Designing a nanobody against holo-[acyl-carrier-protein] synthase

The target is holo-[acyl-carrier-protein] synthase from Rhizobiaceae, an enzyme that activates acyl carrier protein. The site is a largely helical patch with adjoining loops, mixing hydrophobic and polar side chains.

Target sequence: MIVGIGADLIEVERIADALAHRGDRFVARFCTDAEQLATPALAPASYYATVFAVKEAVLKALGTGISRWVSWHDINISVGPIKICIELEGGAKRRLSKLGGGEIHCCIGGSKAYVQAFVLIEQAPFSRIVQAR

Starting nanobody: QVQLVESGGGLVRPGGSLRLSCAASGSISSLNLLGWYRQAPGKQRELVARINSDGTALYADSVKGRFTISRDNAKNAVYLQMNSLKPEDTAVYYCNAIQFLGKIADYWGQGTQVTVSS

Folding the sequences together gives this model.
Amino acid sequence: MIVGIGADLIEVERIADALAHRGDRFVARFCTDAEQLATPALAPASYYATVFAVKEAVLKALGTGISRWVSWHDINISVGPIKICIELEGGAKRRLSKLGGGEIHCCIGGSKAYVQAFVLIEQAPFSRIVQAR
Amino acid sequence: QVQLVESGGGLVRPGGSLRLSCAASGSISSLNLLGWYRQAPGKQRELVARINSDGTALYADSVKGRFTISRDNAKNAVYLQMNSLKPEDTAVYYCNAIQFLGKIADYWGQGTQVTVSS
Repeated sequence: MIVGIGADLIEVERIADALAHRGDRFVARFCTDAEQLATPALAPASYYATVFAVKEAVLKALGTGISRWVSWHDINISVGPIKICIELEGGAKRRLSKLGGGEIHCCIGGSKAYVQAFVLIEQAPFSRIVQAR
Repeated sequence: QVQLVESGGGLVRPGGSLRLSCAASGSISSLNLLGWYRQAPGKQRELVARINSDGTALYADSVKGRFTISRDNAKNAVYLQMNSLKPEDTAVYYCNAIQFLGKIADYWGQGTQVTVSS
């Protein structure tokens, strides 16, 4: 069962402009130190656009957006060669639990100019039946 | 427009230590991420250590506890202290910088050879 879905589209140039004007202050607003230190040498604006778009899609799938209860830093993104790993903590993790959510699936698309993220939250696996059926 | 030049490489016995230095031709205070990569013959270049402007560092698992990255903005330099060196640490070591502020750019040094051998 699907308990949440979210999508986001971000212009890579918008991220590049923010990096050029604000540097580390921009990064700190939505990235963890681990995400910053994982920046690839090639195409760093696309990397940050990916992190931004995935986090926005997660927030939409949780149904909260960015709020006083859920922060950007509750979502930890690892960008691998094959897939993106998403780990939630704090308010984001509590919201996931309230939805009955388990696995978080992520797909990335786009071009050199845009990153599109899709996030789907699957219901947590039923680990035992406590009711007679 | 930043030039990076590595030094401090050489031949050392297993268990020994080396300190790599990376000199920048311009101010490193505008460089958001500084790091060291290495490449052994026939292998892909891999990240060894990285440091951000706050001094927070990331290390490859293979060097954790043995290597320390540091930066000195006043001297426009980045360092890699390498202790307890092993034969598998043998590689060409490259200094790398990533700039965000002002413009998006990456910079690479020419590399310095580190050989760990008896």

Every structure and outcome here is computed, with no experimental confirmation. Numbering is sequential along each chain, and residues belong to the nanobody unless marked as the target's. Each variant is built on the best design so far and compared with it, and its substitutions carry forward only where stated.

How does Asn52→His in CDR2 rate as a change to binding? Prediction: very harmful, most likely. Asparagine hydrogen-bonds to target Gln36 and rests against target Leu37. Histidine keeps the bond but moves its packing onto that glutamine, suggesting the larger side chain fits poorly.

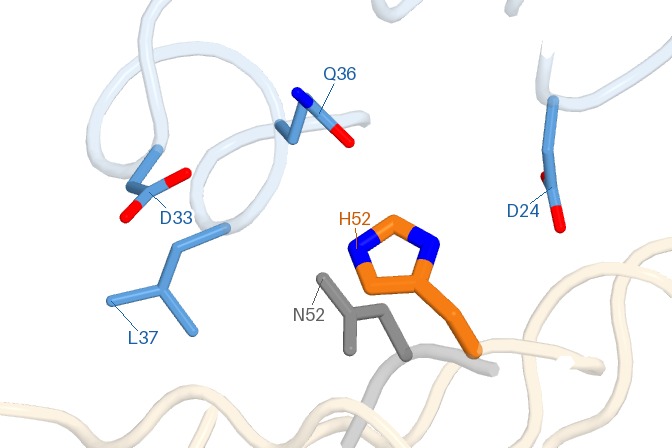
Asn52→His near target Gln36 and Leu37, with the old side chain gray, the new one orange and target residues blue. These views use one predicted model apiece and draw its polar contacts as dashes; the text follows the consensus of the predictions, so the two can differ.

Is it true that Arg50→Tyr with Leu58→Phe, both in CDR2, weakens binding? Prediction: yes, severely. Both original residues contact target Leu37, and the arginine hydrogen-bonds to the backbone of target Leu37 and Thr39. Two rings may be unable to replace that arrangement, but the variant has no reliable pose to inspect.

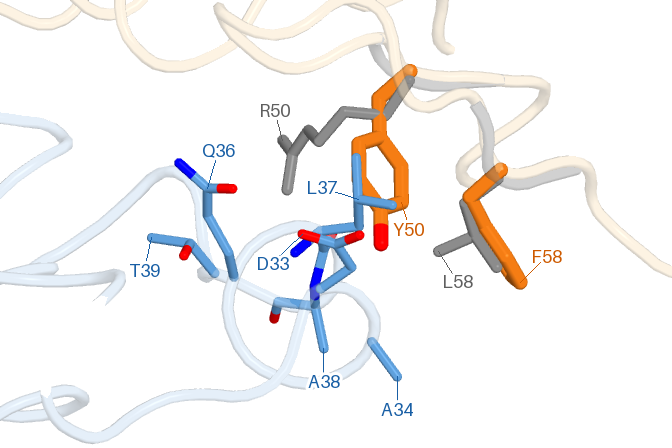
Arg50→Tyr and Leu58→Phe, overlaid on the earlier pose near target Leu37 and Thr39.

Does Leu33→Phe in CDR1 with Thr56→Ser in CDR2 tighten binding? Prediction: no, it is far weaker. Position 33 leaves target Gln36 and Thr39 for target Asp24, while position 56 lets go of target Asp33 and Leu37. The nanobody shifts, and Asn32 and Arg50 each lose a hydrogen bond.

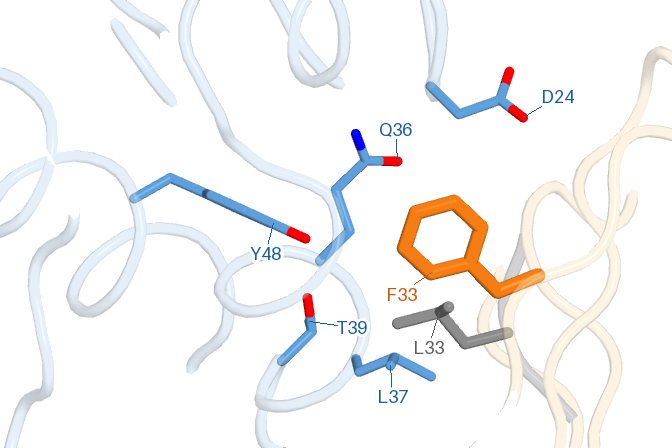
Leu33→Phe near target Asp24, Gln36 and Thr39.

How do Thr56→Asn and Ala57→Thr in CDR2 rate? Prediction: beneficial, most likely. Position 56 trades packing against target Asp33 and Leu37 for a hydrogen bond to that aspartate, a natural partner for an amide. Position 57 only grazes target Leu37 before and after. Their effects cannot be separated, and both carry forward.

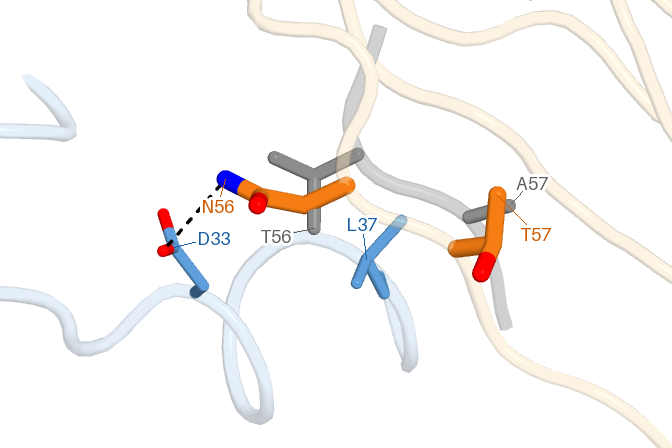
Thr56→Asn and Ala57→Thr near target Asp33 and Leu37.

Would a colleague be right to expect poorer binding from Asn32→Tyr in CDR1 with Ile51→Trp in CDR2? Prediction: yes, far poorer. Asn32 hydrogen-bonds to target Asp24, whereas Ile51 hardly reaches target Leu37. Added bulk could disrupt the interface or the nanobody itself, but no dependable pose emerges to show which.

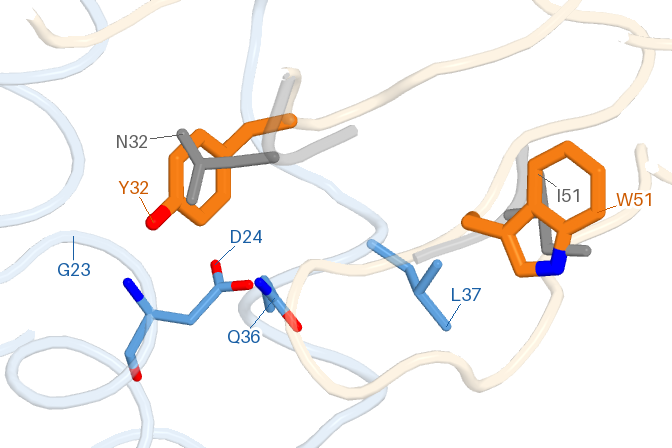
Asn32→Tyr and Ile51→Trp, overlaid on the earlier pose near target Asp24 and Leu37.

Does Phe100→Tyr with Leu101→Arg in CDR3 bind more tightly? Prediction: yes, it does. Tyrosine keeps the ring's contacts with target Leu19, Val27 and Tyr48, adding hydrogen bonds to target Asp24 and Gln36 and a backbone bond to target Ala20. Its hydroxyl seems suited to this hydrophobic patch's polar rim. Arginine stays against target Gly23, exchanging contact with target Arg22 for a bond to the backbone of target His21. Both carry forward.

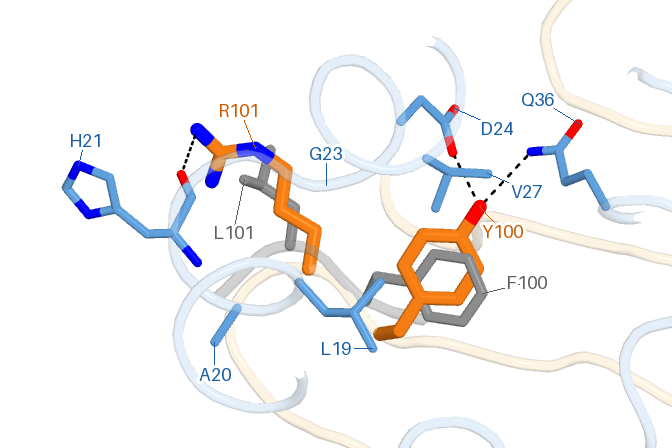
Phe100→Tyr and Leu101→Arg near target Leu19, His21, Asp24 and Gln36.

What is the verdict on Leu33→Pro with Tyr100→Phe? Prediction: very harmful, most likely. Leu33 lies against target Gln36, Leu37 and Thr39, and the variant finds no trustworthy pose. Phenylalanine lacks the bonding hydroxyl but is tolerated in earlier designs, so backbone-constraining proline is the likelier, though unproven, cause.

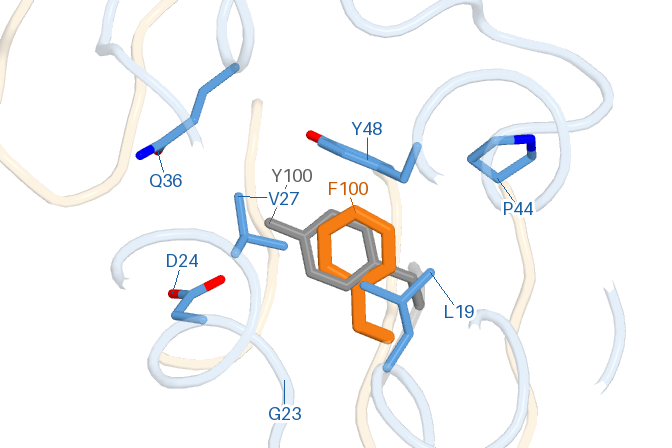
Tyr100→Phe near target Asp24, Val27, Gln36 and Tyr48.

Is it true that Asp106→Thr in CDR3 weakens binding? Prediction: no, it strengthens it. Threonine keeps the contact with target Ala41 and adds a hydrogen bond to its backbone, plausibly because a hydroxyl can donate where a carboxylate cannot. It carries forward.

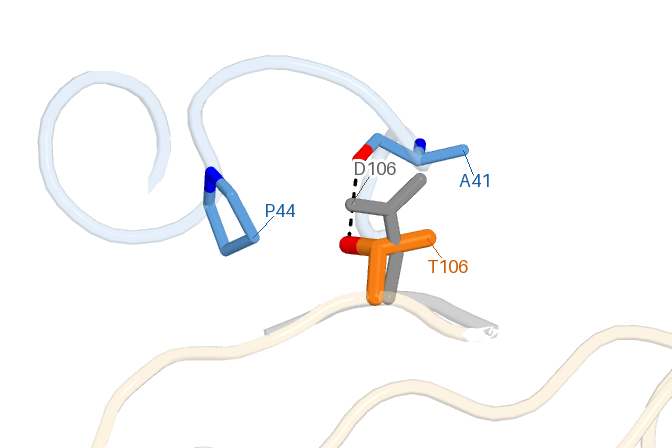
Asp106→Thr near target Ala41 and Pro44.

Does Asn32→Arg with Arg101→Leu tighten binding? Prediction: no, it is weaker. Arg32 replaces a hydrogen bond to target Asp24 with a salt bridge, but Leu101 cannot keep the bond to target His21, and Tyr100 loses touch with target Tyr48. The charge pair apparently fails to compensate.

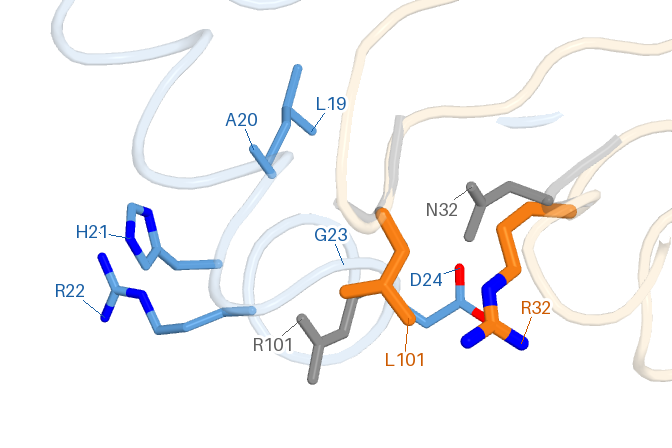
Asn32→Arg and Arg101→Leu near target His21, Gly23 and Asp24.

How does Tyr100→Arg rate? Prediction: very harmful, most likely. Arginine forms a salt bridge with target Asp24 and still reaches target Val27 and Tyr48, but gives up target Leu19, Ala20, Gly23 and Gln36. Asn52 also loses its hydrogen bond. A ring probably fills this patch better than a flexible, charged chain.

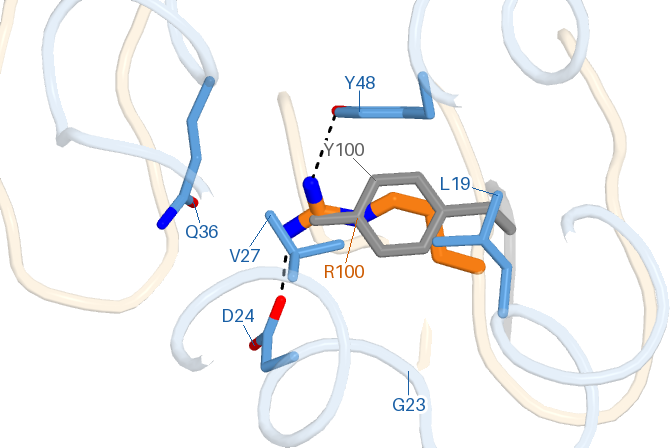
Tyr100→Arg near target Leu19, Asp24 and Tyr48.

Should we expect poorer binding from Arg50→Gly? Prediction: yes, far poorer. Arginine's hydrogen bonds to the backbone of target Leu37 and Thr39 disappear, and glycine only brushes that leucine. With nothing else changed, this points to the long, hydrogen-donating side chain as an anchor.

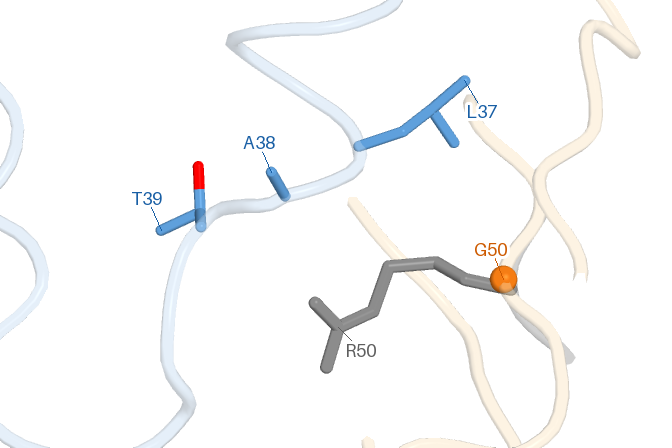
Arg50→Gly near target Leu37, Ala38 and Thr39.

Does Ser53→Asp in CDR2 with Tyr100→Asp bind more tightly? Prediction: no, binding is far weaker. Both original residues hydrogen-bond to target Asp24, so the new carboxylates may repel it, and the aromatic ring is gone too. Without a credible pose, this remains an inference.

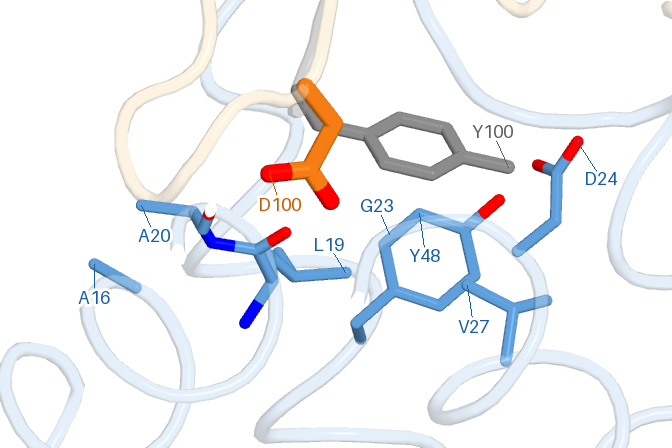
Tyr100→Asp, overlaid on the earlier pose near target Leu19, Asp24 and Val27.

How do Ser53→Arg and, in CDR3, Ile104→Ser rate? Prediction: neutral, most likely. Arginine turns the hydrogen bond to target Asp24 into a salt bridge, while Ser104 gives up isoleucine's contacts with target Ala16 and Pro44. A gain may cancel a loss, or both may matter little. Neither is kept.

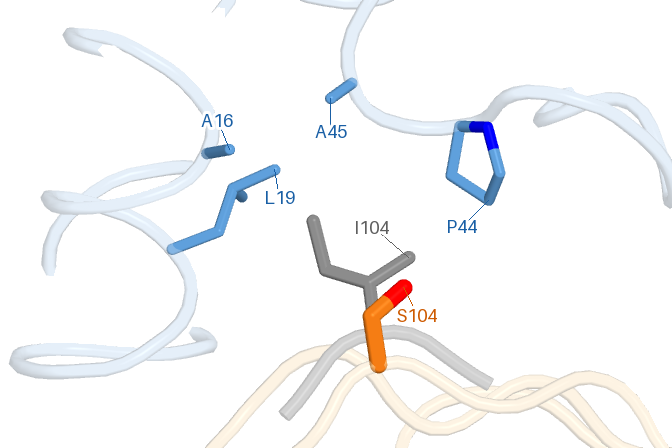
Ile104→Ser near target Ala16 and Pro44.

Is it true that Asn56→Phe with Ile104→Leu binds more poorly? Prediction: yes, it does. Asn56 by now only skims target Asp33 and Leu37, and phenylalanine settles against the aspartate. Leucine keeps target Pro44 and swaps target Ala16 for target Leu19 and Ala45. Elsewhere, Asn52 and Tyr100 gain hydrogen bonds to target Asp33 and Tyr48, respectively. But Tyr100 loses its bonds to target Ala20 and Asp24, and Asp54 approaches the like-charged target Asp33, costs that may outweigh the gains.

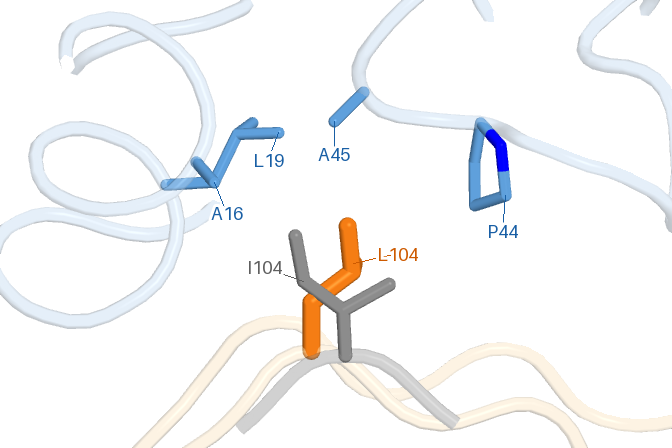
Ile104→Leu near target Leu19, Pro44 and Ala45.

Does Lys103→Pro in CDR3 tighten binding? Prediction: no, it is essentially unchanged. Lysine scarcely meets target Ala20, and proline makes no lasting contact. Tyr100 and Asp54 rearrange as in the previous variant, and Arg101 leaves target Gly23. Those shifts bring no clear penalty here, so they probably cannot explain the previous loss alone. Lysine stays.

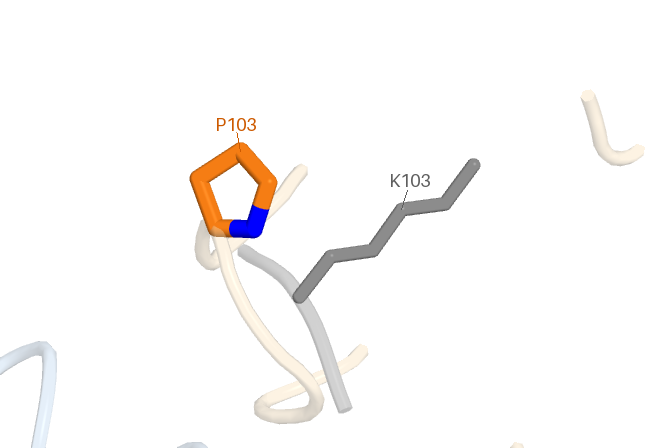
Lys103→Pro, with no target residue close enough to be drawn.

What is the verdict on Arg50→Trp? Prediction: very harmful, most likely. No convincing pose results. A rigid indole presumably cannot reproduce arginine's bonds to the backbone of target Leu37 and Thr39, so size alone seems no substitute.

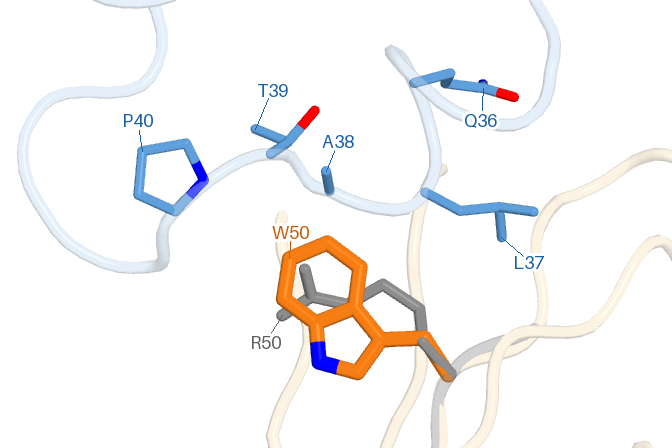
Arg50→Trp, overlaid on the earlier pose near target Leu37 and Thr39.

Would a colleague be right that Thr57→Ala with Thr106→Asp weakens binding? Prediction: yes, binding is weaker. Both restore starting residues. Position 57 remains at the fringe of target Leu37, whereas Asp106 loses the hydrogen bond and most of the contact with target Ala41. That fits the earlier gain from Thr106 alone, though position 57 may contribute.

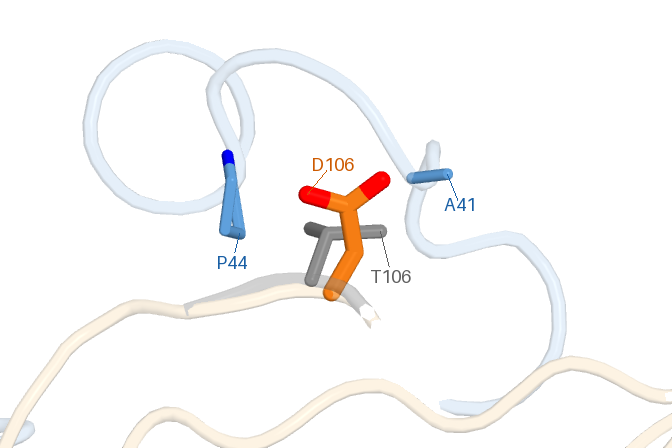
Thr106→Asp near target Ala41 and Pro44.

Does Leu33→Phe on its own bind more tightly? Prediction: no, binding is far weaker. The ring keeps target Gln36 and Leu37 but loses target Thr39. Asn52 also loses its bond to target Gln36, Ile98 parts from target Thr39, and Tyr100 from target Val27. The extra bulk seems to unsettle its neighbors.

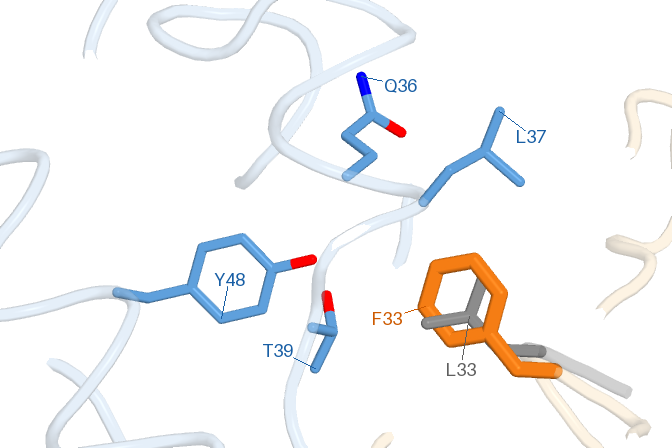
Leu33→Phe near target Gln36, Leu37 and Thr39.

The best design overall carries Thr56→Asn, Ala57→Thr, Phe100→Tyr, Leu101→Arg and Asp106→Thr. It is predicted to bind far better than the starting nanobody, with a confidently modelled interface.

Final nanobody: QVQLVESGGGLVRPGGSLRLSCAASGSISSLNLLGWYRQAPGKQRELVARINSDGNTLYADSVKGRFTISRDNAKNAVYLQMNSLKPEDTAVYYCNAIQYRGKIATYWGQGTQVTVSS

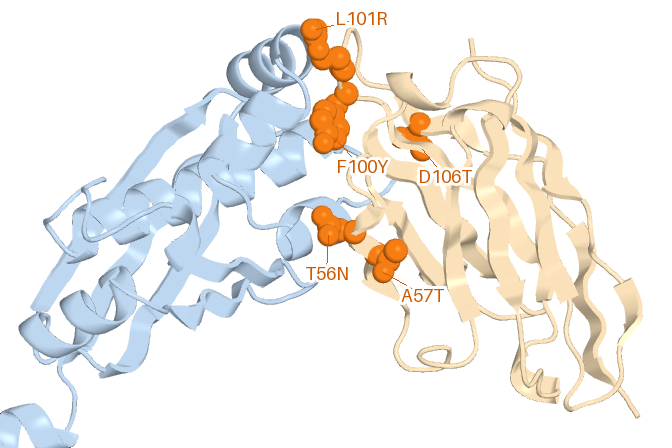
The final complex, with the target pale blue, the nanobody pale orange and side chains that differ from the start as orange spheres.

The predictions favor a binder that holds two neighboring parts of this site. Around target Gln36, Leu37 and Thr39, they favor arginine at 50 to bond with the backbone, a compact amide at 52, and leucine at 33. On the patch formed by target Leu19, Val27 and Tyr48, they favor a ring at 100, ideally tyrosine reaching the polar rim, accompanied by arginine at 101. Asn32 and Ser53 supply hydrogen bonds to target Asp24, and threonine at 106 adds one to the backbone of target Ala41. Asn56 and Thr57 help as a pair, though the final contacts do not show why.

The changes to avoid are rings at 33, 50 or 52, removal of the side chain at 50, charge at 100 and, probably, acidic residues facing target Asp24. Positions 103 and 104 appear more forgiving. No variant that adds a salt bridge to target Asp24 improves predicted binding, while each one that does improve it adds hydrogen bonding and leaves the central packing in place.